# Side-chain replacements in a minibinder against a NUDIX domain

The target is a NUDIX domain-containing protein from the Bacteroidota/Chlorobiota group, and the sequence shown may be one domain of it. The starting design, a 64-residue minibinder, sits against a surface formed by the target's loops and strands, mainly through its own third helix and the preceding loop. All structures and binding outcomes here are computational predictions, and none comes from an experiment.

Target sequence: MKKLIDVYPYRVDGKNVEFLILKRSSKKIYAHQWRMVGGKVQENEQYWKAALRELKEEISISPIKFWTVPSLNNFYEHSSDSIHHIPAFAAQMDSNDDNISLDDEHSGYYWVKADQINEYIHWPEQRRLIKMIDDILTNQQILPEWIIDIK

Starting binder: GLGKFLKLAYSYAAEEIPDKELFEEYLADKGIEDDEDDSVTEAEKELDAMLMAKDFIAWAKANQ

Modelled complex:
């Protein structure tokens, strides 16, 4: 059974929160579709380390704050009779760092607000998690126990 | 032949445009290569196949 992670990179400028979405390369299956950062957890790799690795591989920059979202991308898949629990991580990027360099699986990126996300992201649990992160950042606060020490 | 994912995408598209040769032309025009993706769930693959089918239909109508 493969293990997966999702990463939600965001930036903050005052009260404005924007999420990074990546466009799949035209030379890959799922061409021209928009995706969050994500991928497989490797053998003997912790979930949070896989999330940082995928983020670095896909956009080439490191977050200034990294935390576990207090929910999962969860669903039942009847075709395989599987229950998926995909950990979600939020990654604050420096709003002054525009040195994003995409891997060859992606051809572009946008920074979008949560209220525009449904134009690009179609998976319901990812939409829900983006709104949850936005609400935490704008109306609540990140609990210390969620913050992962990435030093 | 088409791999598993692209067959699924064509199966959705064929309900409106049952033209496999045109679908293969679309793949070539967009530079889409048949590849294996082990980083997503089967449910996500189904959603993605439906999205590809919609894109092909739009492309095909624009090129009529």
């Amino acid at each position: 059974m493969k293990k997966l992670i999702d990463v939600y990179p965001y930036r903050v400028d005052g009260k404005n929160v924007e999420f990074l979405i990546l466009k799949r390369s035209s030379k890959k299956i799922y061409a021209h579709q928009w995706r969050m950062v994500g991928g497989k957890v490797q053998e003997n790799e912790q979930y949070w380390k896989a999330a940082l690795r995928e983020l670095k591989e896909e956009i080439s920059i490191s977050p200034i704050k990294f935390w576990t979202v207090p929910s999962l991308n969860n669903f039942y898949e009847h075709s395989s009779d599987s229950i998926h629990h995909i950990p979600a991580f939020a990654a604050q990027m420096d709003s002054n760092d525009d040195n994003i360099s995409l891997d060859d699986e992606h051809s572009g990126y946008y920074w979008v607000k949560a209220d525009q996300i449904n134009e690009y992201i179609h998976w319901p649990e990812q939409r829900r998690l983006i709104k949850m992160i936005d609400d935490i950042l704008t109306n609540q606060q990140i609990l210390p126990e969620w913050i992962i020490d990435i030093k | 032949g088409l791999g598993k994912f692209l067959k699924l995408a064509y199966s959705y598209a064929a309900e409106e445009i049952p033209d496999k040769e045109l679908f293969e032309e679309y793949l070539a025009d967009k530079g889409i290569e048949d590849d294996e993706d082990d980083s997503v769930t089967e449910a996500e693959k189904e959603l993605d196949a439906m999205l590809m089918a919609k894109d092909f239909i739009a492309w095909a109508k624009a090129n009529q």

Each trial modifies the incumbent, the best design so far, and is compared with it. All replacements are in the binder.

## Trial 1: E33Q

Binder E33 lies in the loop and grazes target K27, K28 and I29. Replacing it with glutamine leaves predicted binding essentially unchanged, and the starting design remains the incumbent. The new side chain stays peripheral, also brushing target S26, which suggests that the charge here contributes little.

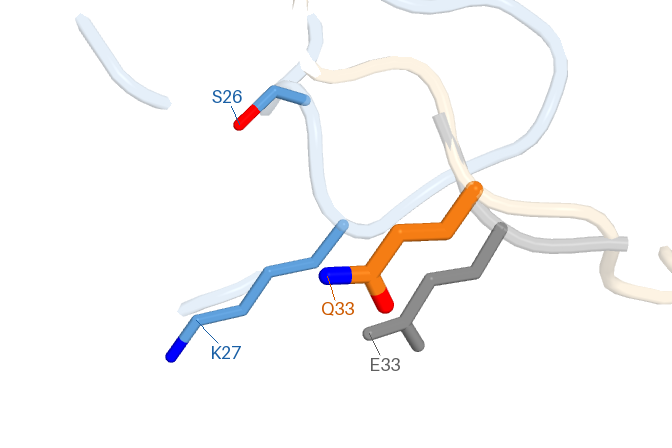
E33Q beside target S26 and K27, with the old side chain in gray, the new one in orange and target residues in blue. Only one of the repeated predictions is pictured each time, with dashes for its possible hydrogen bonds; the text counts only contacts that most of the models share.

## Trial 2: F5R/D35R/D37N

Binder F5, in the first helix, rests against target I29 and Y30. In the loop, binder D35 skims target K28 and I29, while binder D37 contacts target Y30. Predicted binding is greatly reduced, and the variant is dropped. No reliable binding mode emerges. Losing an aromatic contact and adding positive charge near target lysines are both plausible causes.

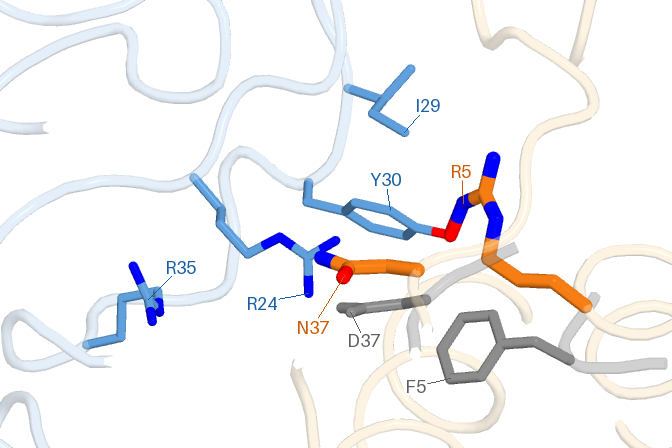
D37N and F5R with target R24, I29, Y30 and R35.

## Trial 3: D37S/D38Q/E44Q

Binder D37 contacts target Y30, and binder D38 forms salt bridges with target K2 and K40. Binder E44, in the third helix, only brushes target R35 and W123. Neutralizing all three reduces predicted binding, so the incumbent stands. The variant's placement is uncertain, but removing acids from a basic surface may cost electrostatic attraction.

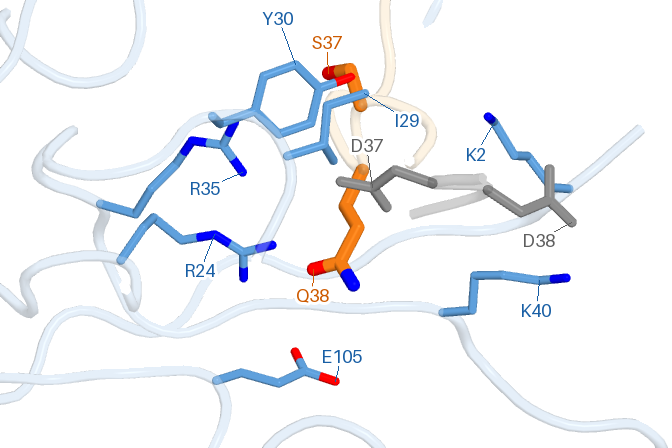
D38Q and D37S laid onto the earlier design's pose, near target K2, R24, Y30, R35 and K40.

## Trial 4: D35E

This replacement lengthens binder D35, which has marginal contact with target K28 and I29. Predicted binding is about the same, and the replacement is not kept. The glutamate reaches target K28 to form a salt bridge, but an exposed pair may gain little over its interactions with water.

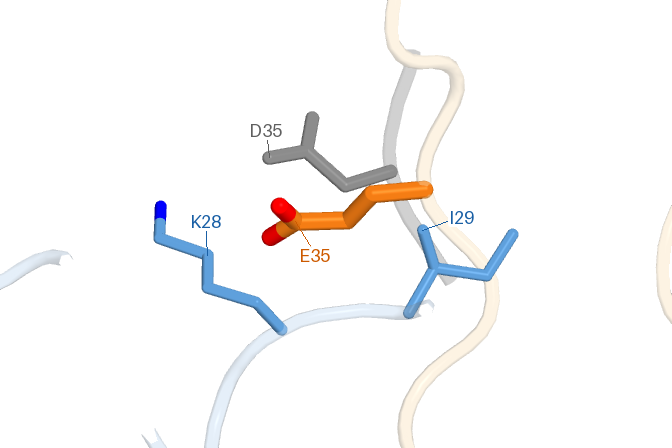
D35E beside target K28 and I29.

## Trial 5: E44Q/D48Y

Binder E44 lies at the fringe of target R35 and W123. One helical turn away, binder D48 contacts target Y30 and Q33 and pairs with target R35. Predicted binding is improved, and this variant becomes the incumbent.

Binder Q44 now lies against target W123, while binder Y48 keeps the contacts with target Y30 and Q33, including a backbone hydrogen bond to the latter. The backbones of binder K30 and G31 gain hydrogen bonds to target H32 and S26, respectively. The larger ring may bury enough surface to outweigh the lost salt bridge, although this trial does not separate the two replacements.

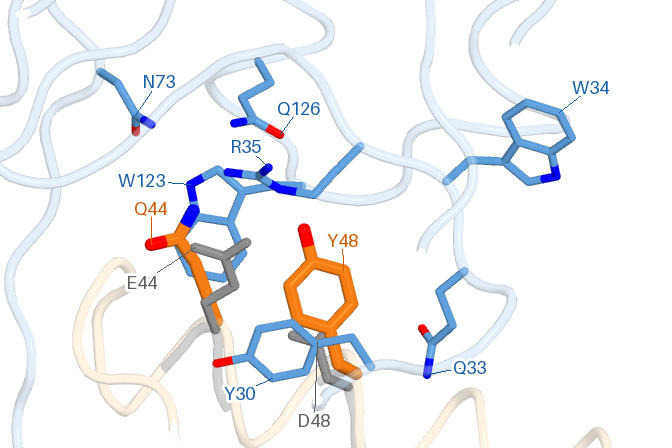
D48Y and E44Q among target Y30, Q33, W34, R35 and W123.

## Trial 6: V40F

Binder V40, in the loop, touches target Y30 and hydrogen-bonds through its backbone to target K2. With phenylalanine here, predicted binding is reduced, and the incumbent is retained. The ring preserves both interactions and reaches target R35, while binder D38 loses close contact with target K40 and binder K45 approaches the like-charged target K2. These shifts suggest that the ring is imperfectly accommodated in this sequence.

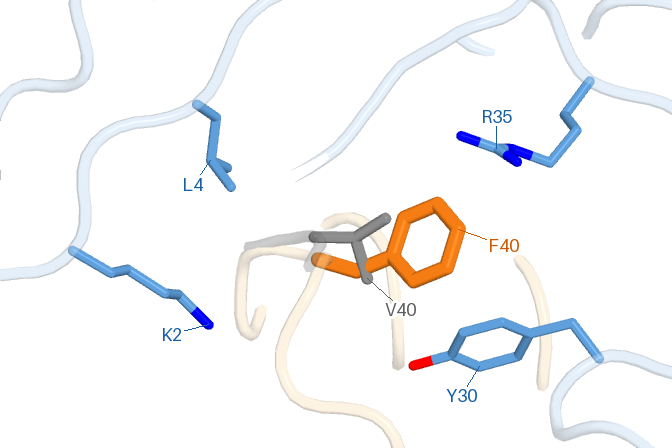
V40F with target K2, L4, Y30 and R35.

## Trial 7: Y48L

Leucine replaces binder Y48, which lies against target Y30 and Q33. The result is reduced predicted binding, so tyrosine stays. Leucine contacts the same residues, but binder G31 and E33 lose their hydrogen bonds to target S26. The aromatic side chain may seat the binder in a way that also supports the loop.

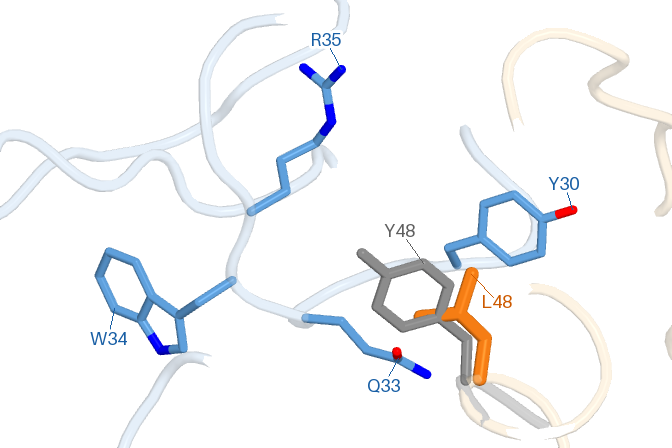
Y48L beside target Y30, Q33, W34 and R35.

## Trial 8: D37Y/Q44L/M52F

In the incumbent, binder D37 contacts target I29, binder Q44 meets target W123, and binder M52 grazes target A31 and Q33. Predicted binding is sharply reduced, and none of the replacements is kept. The complex cannot be modelled with confidence. Added bulk or lost polarity could be responsible, but no single position can be blamed.

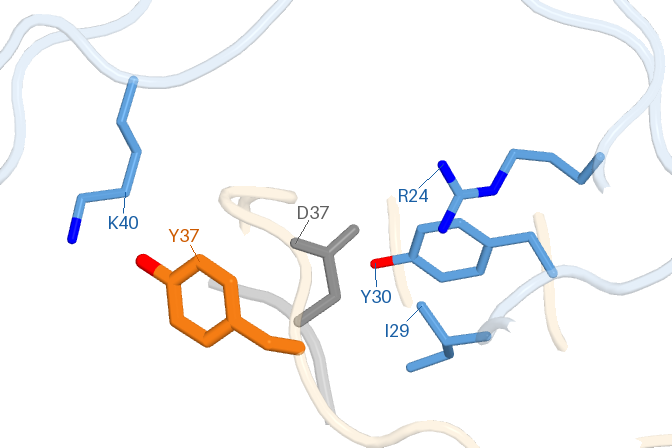
D37Y laid onto the earlier design's pose, near target R24, I29, Y30 and K40.

## Trial 9: L47F/Y48G

Binder L47 rests on target H122 and W123, and its neighbor Y48 on target Y30 and Q33. This pair of replacements leaves predicted binding much reduced and is discarded. No dependable pose is found. Glycine removes the tyrosine's contact surface and tends to destabilize helices, while phenylalanine may crowd the target's rings.

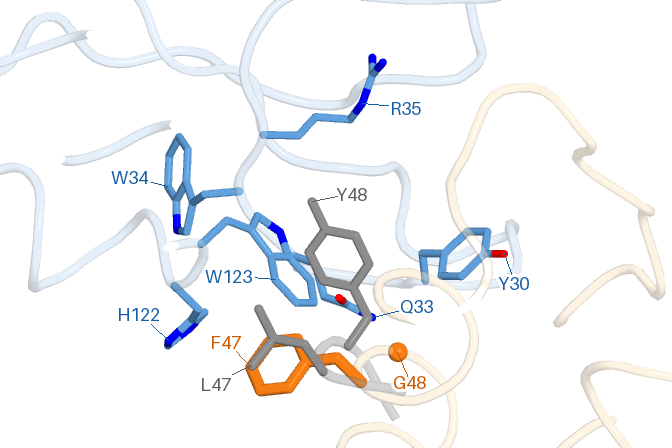
L47F and Y48G with target Y30, Q33, R35, H122 and W123.

## Trial 10: I32F/E33R/S39R

Binder I32 contacts target A31 and H32. Binder E33 touches target K27 and shares a backbone hydrogen bond with target S26, and binder S39 sits loosely near target K2, L4, G39 and K40. Predicted binding is reduced, leaving the incumbent in place.

Binder F32 keeps the same partners, but binder R33 makes only glancing contact, and hydrogen bonds to target S26 and H32 disappear. Binder R39 pairs with target E105 yet also approaches target R24. Repulsion and a disturbed loop may together outweigh the new salt bridge.

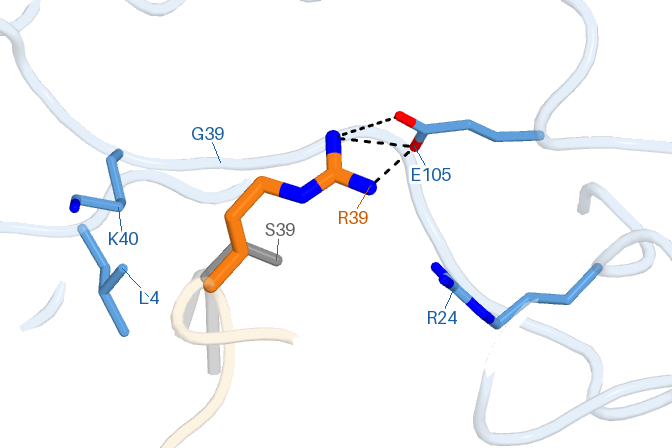
S39R among target L4, R24, G39, K40 and E105.

## Trial 11: E33W

Tryptophan replaces binder E33, which meets target K27 and bonds to the backbone of target S26. Predicted binding is effectively unchanged, and glutamate is retained. The ring still contacts target K27, although the hydrogen bonds to target S26 are lost. Together with E33Q, this suggests a tolerant position.

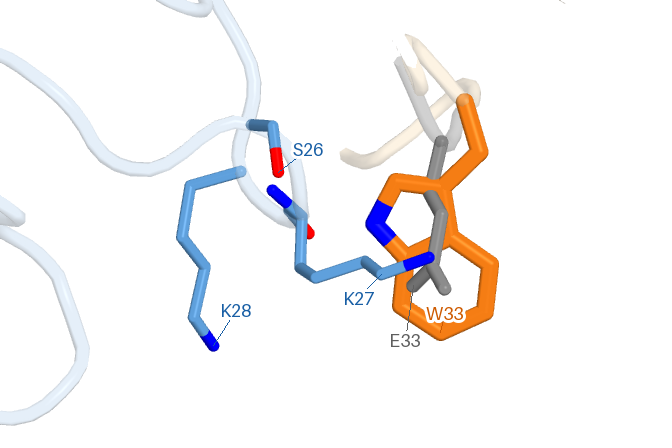
E33W beside target S26, K27 and K28.

## Trial 12: A43G/Q44T

Binder A43, near the start of the third helix, fits against target E77 and W123, with a backbone hydrogen bond to the glutamate. Binder Q44 also touches target W123. Predicted binding is strongly reduced, and the incumbent holds. The variant has no well-defined placement. Both new residues are smaller and less favorable to a helix, so this end of the helix may loosen.

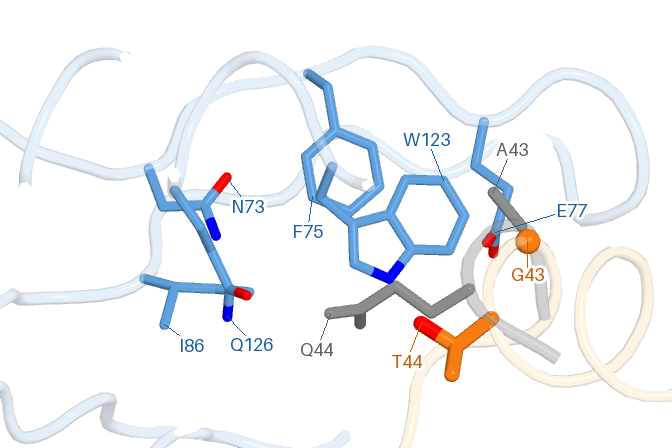
A43G and Q44T with target F75, E77, I86 and W123.

## Trial 13: V40F/Q44E/L51V

Binder V40 contacts target Y30 and bonds through its backbone to target K2. Binder Q44 and L51 touch target W123 and H122, respectively. Predicted binding is greatly improved, and all three replacements enter the new incumbent.

Binder F40 spans target I29, Y30 and R35. The restored binder E44 contacts target Y30 and forms a salt bridge with target R35, and binder V51 meets target Q33 as well as H122. Because V40F alone reduced predicted binding, its effect appears to depend on context. The glutamate may hold the arginine beside the ring, or the smaller valine may let the helix settle, but neither contribution is isolated.

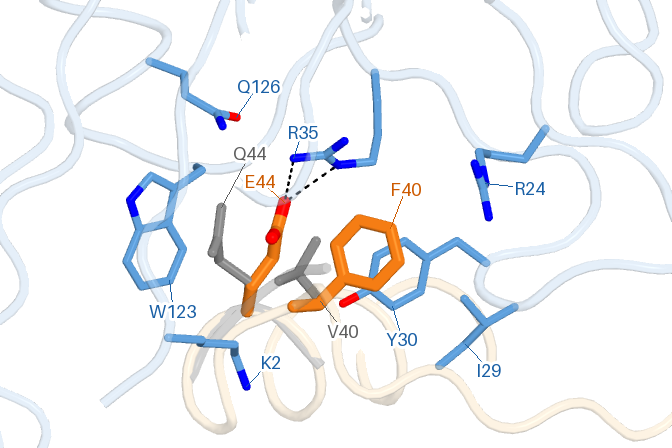
V40F and Q44E among target K2, I29, Y30, R35 and W123.

## Trial 14: D38N/E44S/L47T

Binder D38 and E44 form salt bridges with target K40 and R35, respectively, and binder L47 covers target H122 and W123. With neutral polar residues at all three positions, predicted binding is severely reduced, so the variant is set aside. Its pose is unreliable. Losing both charge pairs and some nonpolar surface is a plausible explanation.

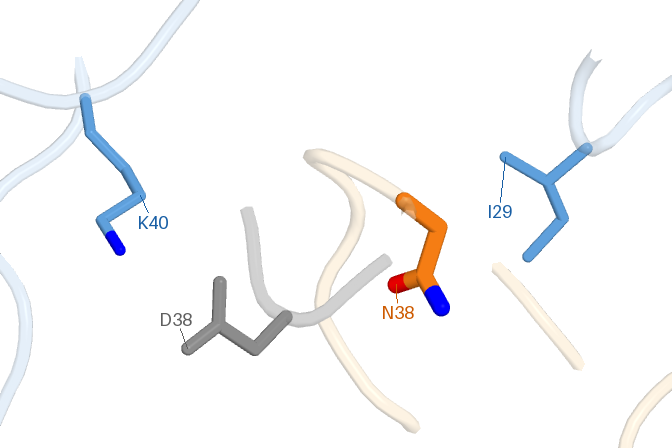
D38N laid onto the earlier design's pose, near target I29 and K40.

## Trial 15: E42K/E44P

The backbone of binder E42 hydrogen-bonds to target E77, while binder E44 engages target Y30 and R35. Predicted binding is reduced by a wide margin, and the incumbent is kept. The binder shifts, bringing its K42 against target L4 and I86 and its P44 against target W123. Binder D38 loses its bonds to target K2 and K40. Proline cannot pair with arginine and may distort the helix, and the charge reversal may also contribute.

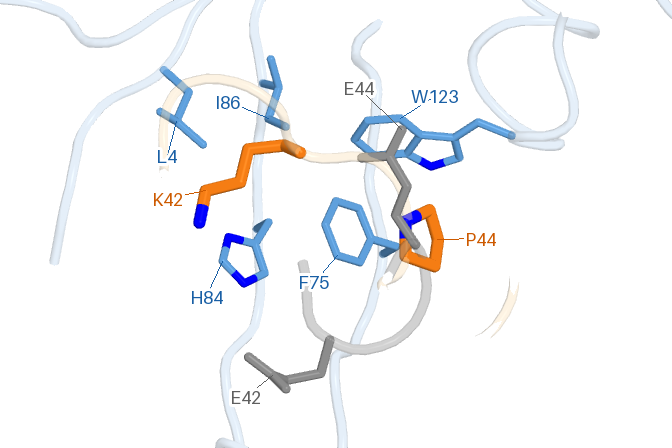
E42K and E44P, with the old binder laid onto the new pose, near target L4, F75, H84, I86 and W123.

## Trial 16: L47V

This replacement shortens binder L47, which lies on target H122 and W123. Predicted binding is improved, making this variant the incumbent. Valine keeps both contacts, and binder D38 regains close contact with target K40. A compact nonpolar side chain may allow a better fit against the rings, though the contacts alone do not establish this.

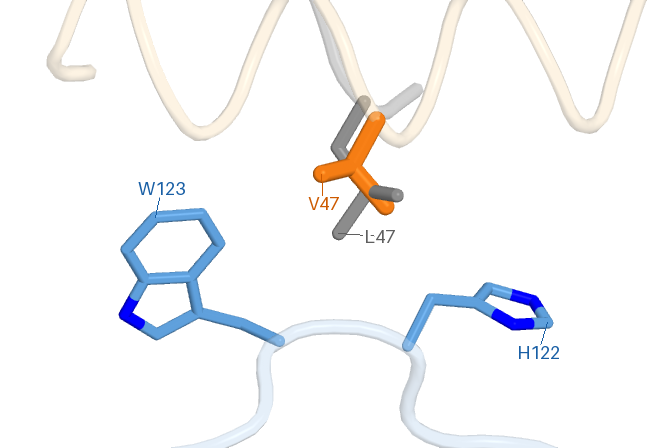
L47V against target H122 and W123.

## Trial 17: S39D

Binder S39 touches target K40. Aspartate in its place leaves predicted binding greatly reduced, and serine is retained. Binder D39 forms a salt bridge with target K40, and binder D37 gains one with target R24. However, binder E44 loses target Y30 and R35, and binder Y48 also loses the arginine. The new charge pairs seem to come at the expense of more valuable central contacts.

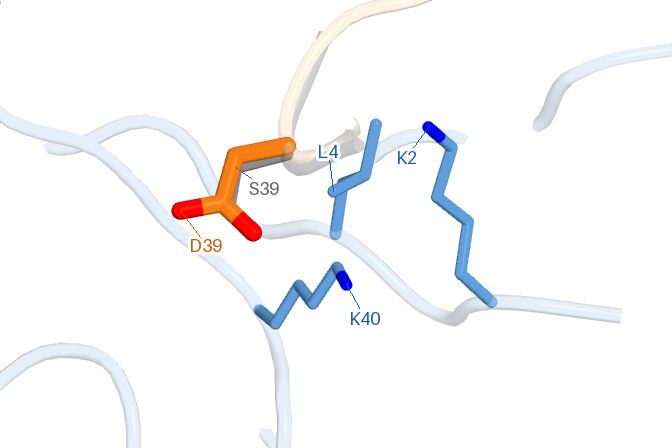
S39D with target K2, L4 and K40.

## Trial 18: F5L/E44D

Binder F5 rests against target I29 and Y30, and binder E44 contacts target Y30 and pairs with target R35. Predicted binding is again heavily reduced, and neither replacement is adopted. No credible pose is obtained. Although hydrophobicity and charge are conserved, leucine lacks the ring and aspartate has less reach, so either could weaken the fit around target Y30.

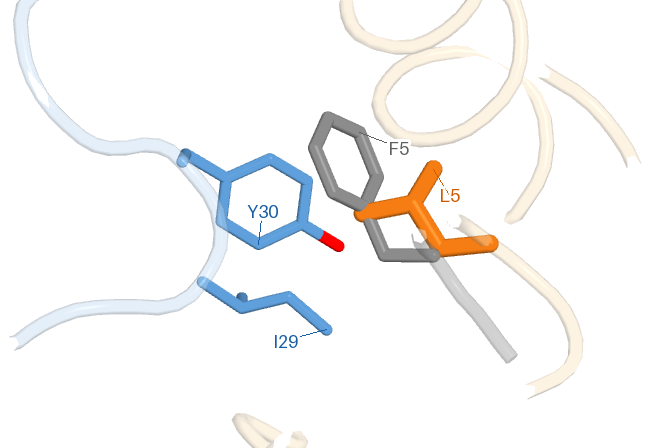
F5L beside target I29 and Y30.

## The final design

The best design overall comes from trial 16 and differs from the start by V40F/L47V/D48Y/L51V. Its predicted binding is greatly improved over the starting design, and its interface is modelled with confidence.

Final binder: GLGKFLKLAYSYAAEEIPDKELFEEYLADKGIEDDEDDSFTEAEKEVYAMVMAKDFIAWAKANQ

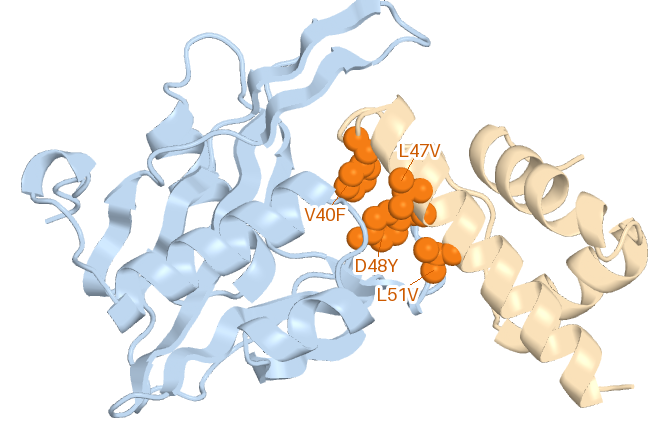
The whole final complex, with the target in pale blue, the binder in pale orange and side chains that differ from the start as orange spheres.

## What the predictions favor

The predicted interface centers on target I29, Y30, Q33 and R35. The predictions favor surrounding this patch with aromatic side chains at binder positions 5, 40 and 48, with a glutamate at 44 to pair with target R35. Tyrosine is preferred to leucine at 48, whereas phenylalanine at 40 is favored only in the company of binder E44 and V51. The evidence for binder F5 comes solely from combined replacements.

Against target H122 and W123, compact nonpolar residues are favored, with valine at binder position 47 and, less certainly, at 51. Binder T41, E42 and A43 cover the surface around target F75 and E77, with backbone hydrogen bonds to the latter. Binder D38 pairs with target K40 and is best left acidic, beside a small neutral serine at 39. Binder positions 33 and 35 tolerate the single replacements tried, without predicted gain.

The predictions argue against glycine or proline in the contacting helix, charge at binder position 39, and removing several interface acids at once. An added salt bridge is no assurance of better predicted binding, especially when contacts around target Y30 and R35 are lost in exchange.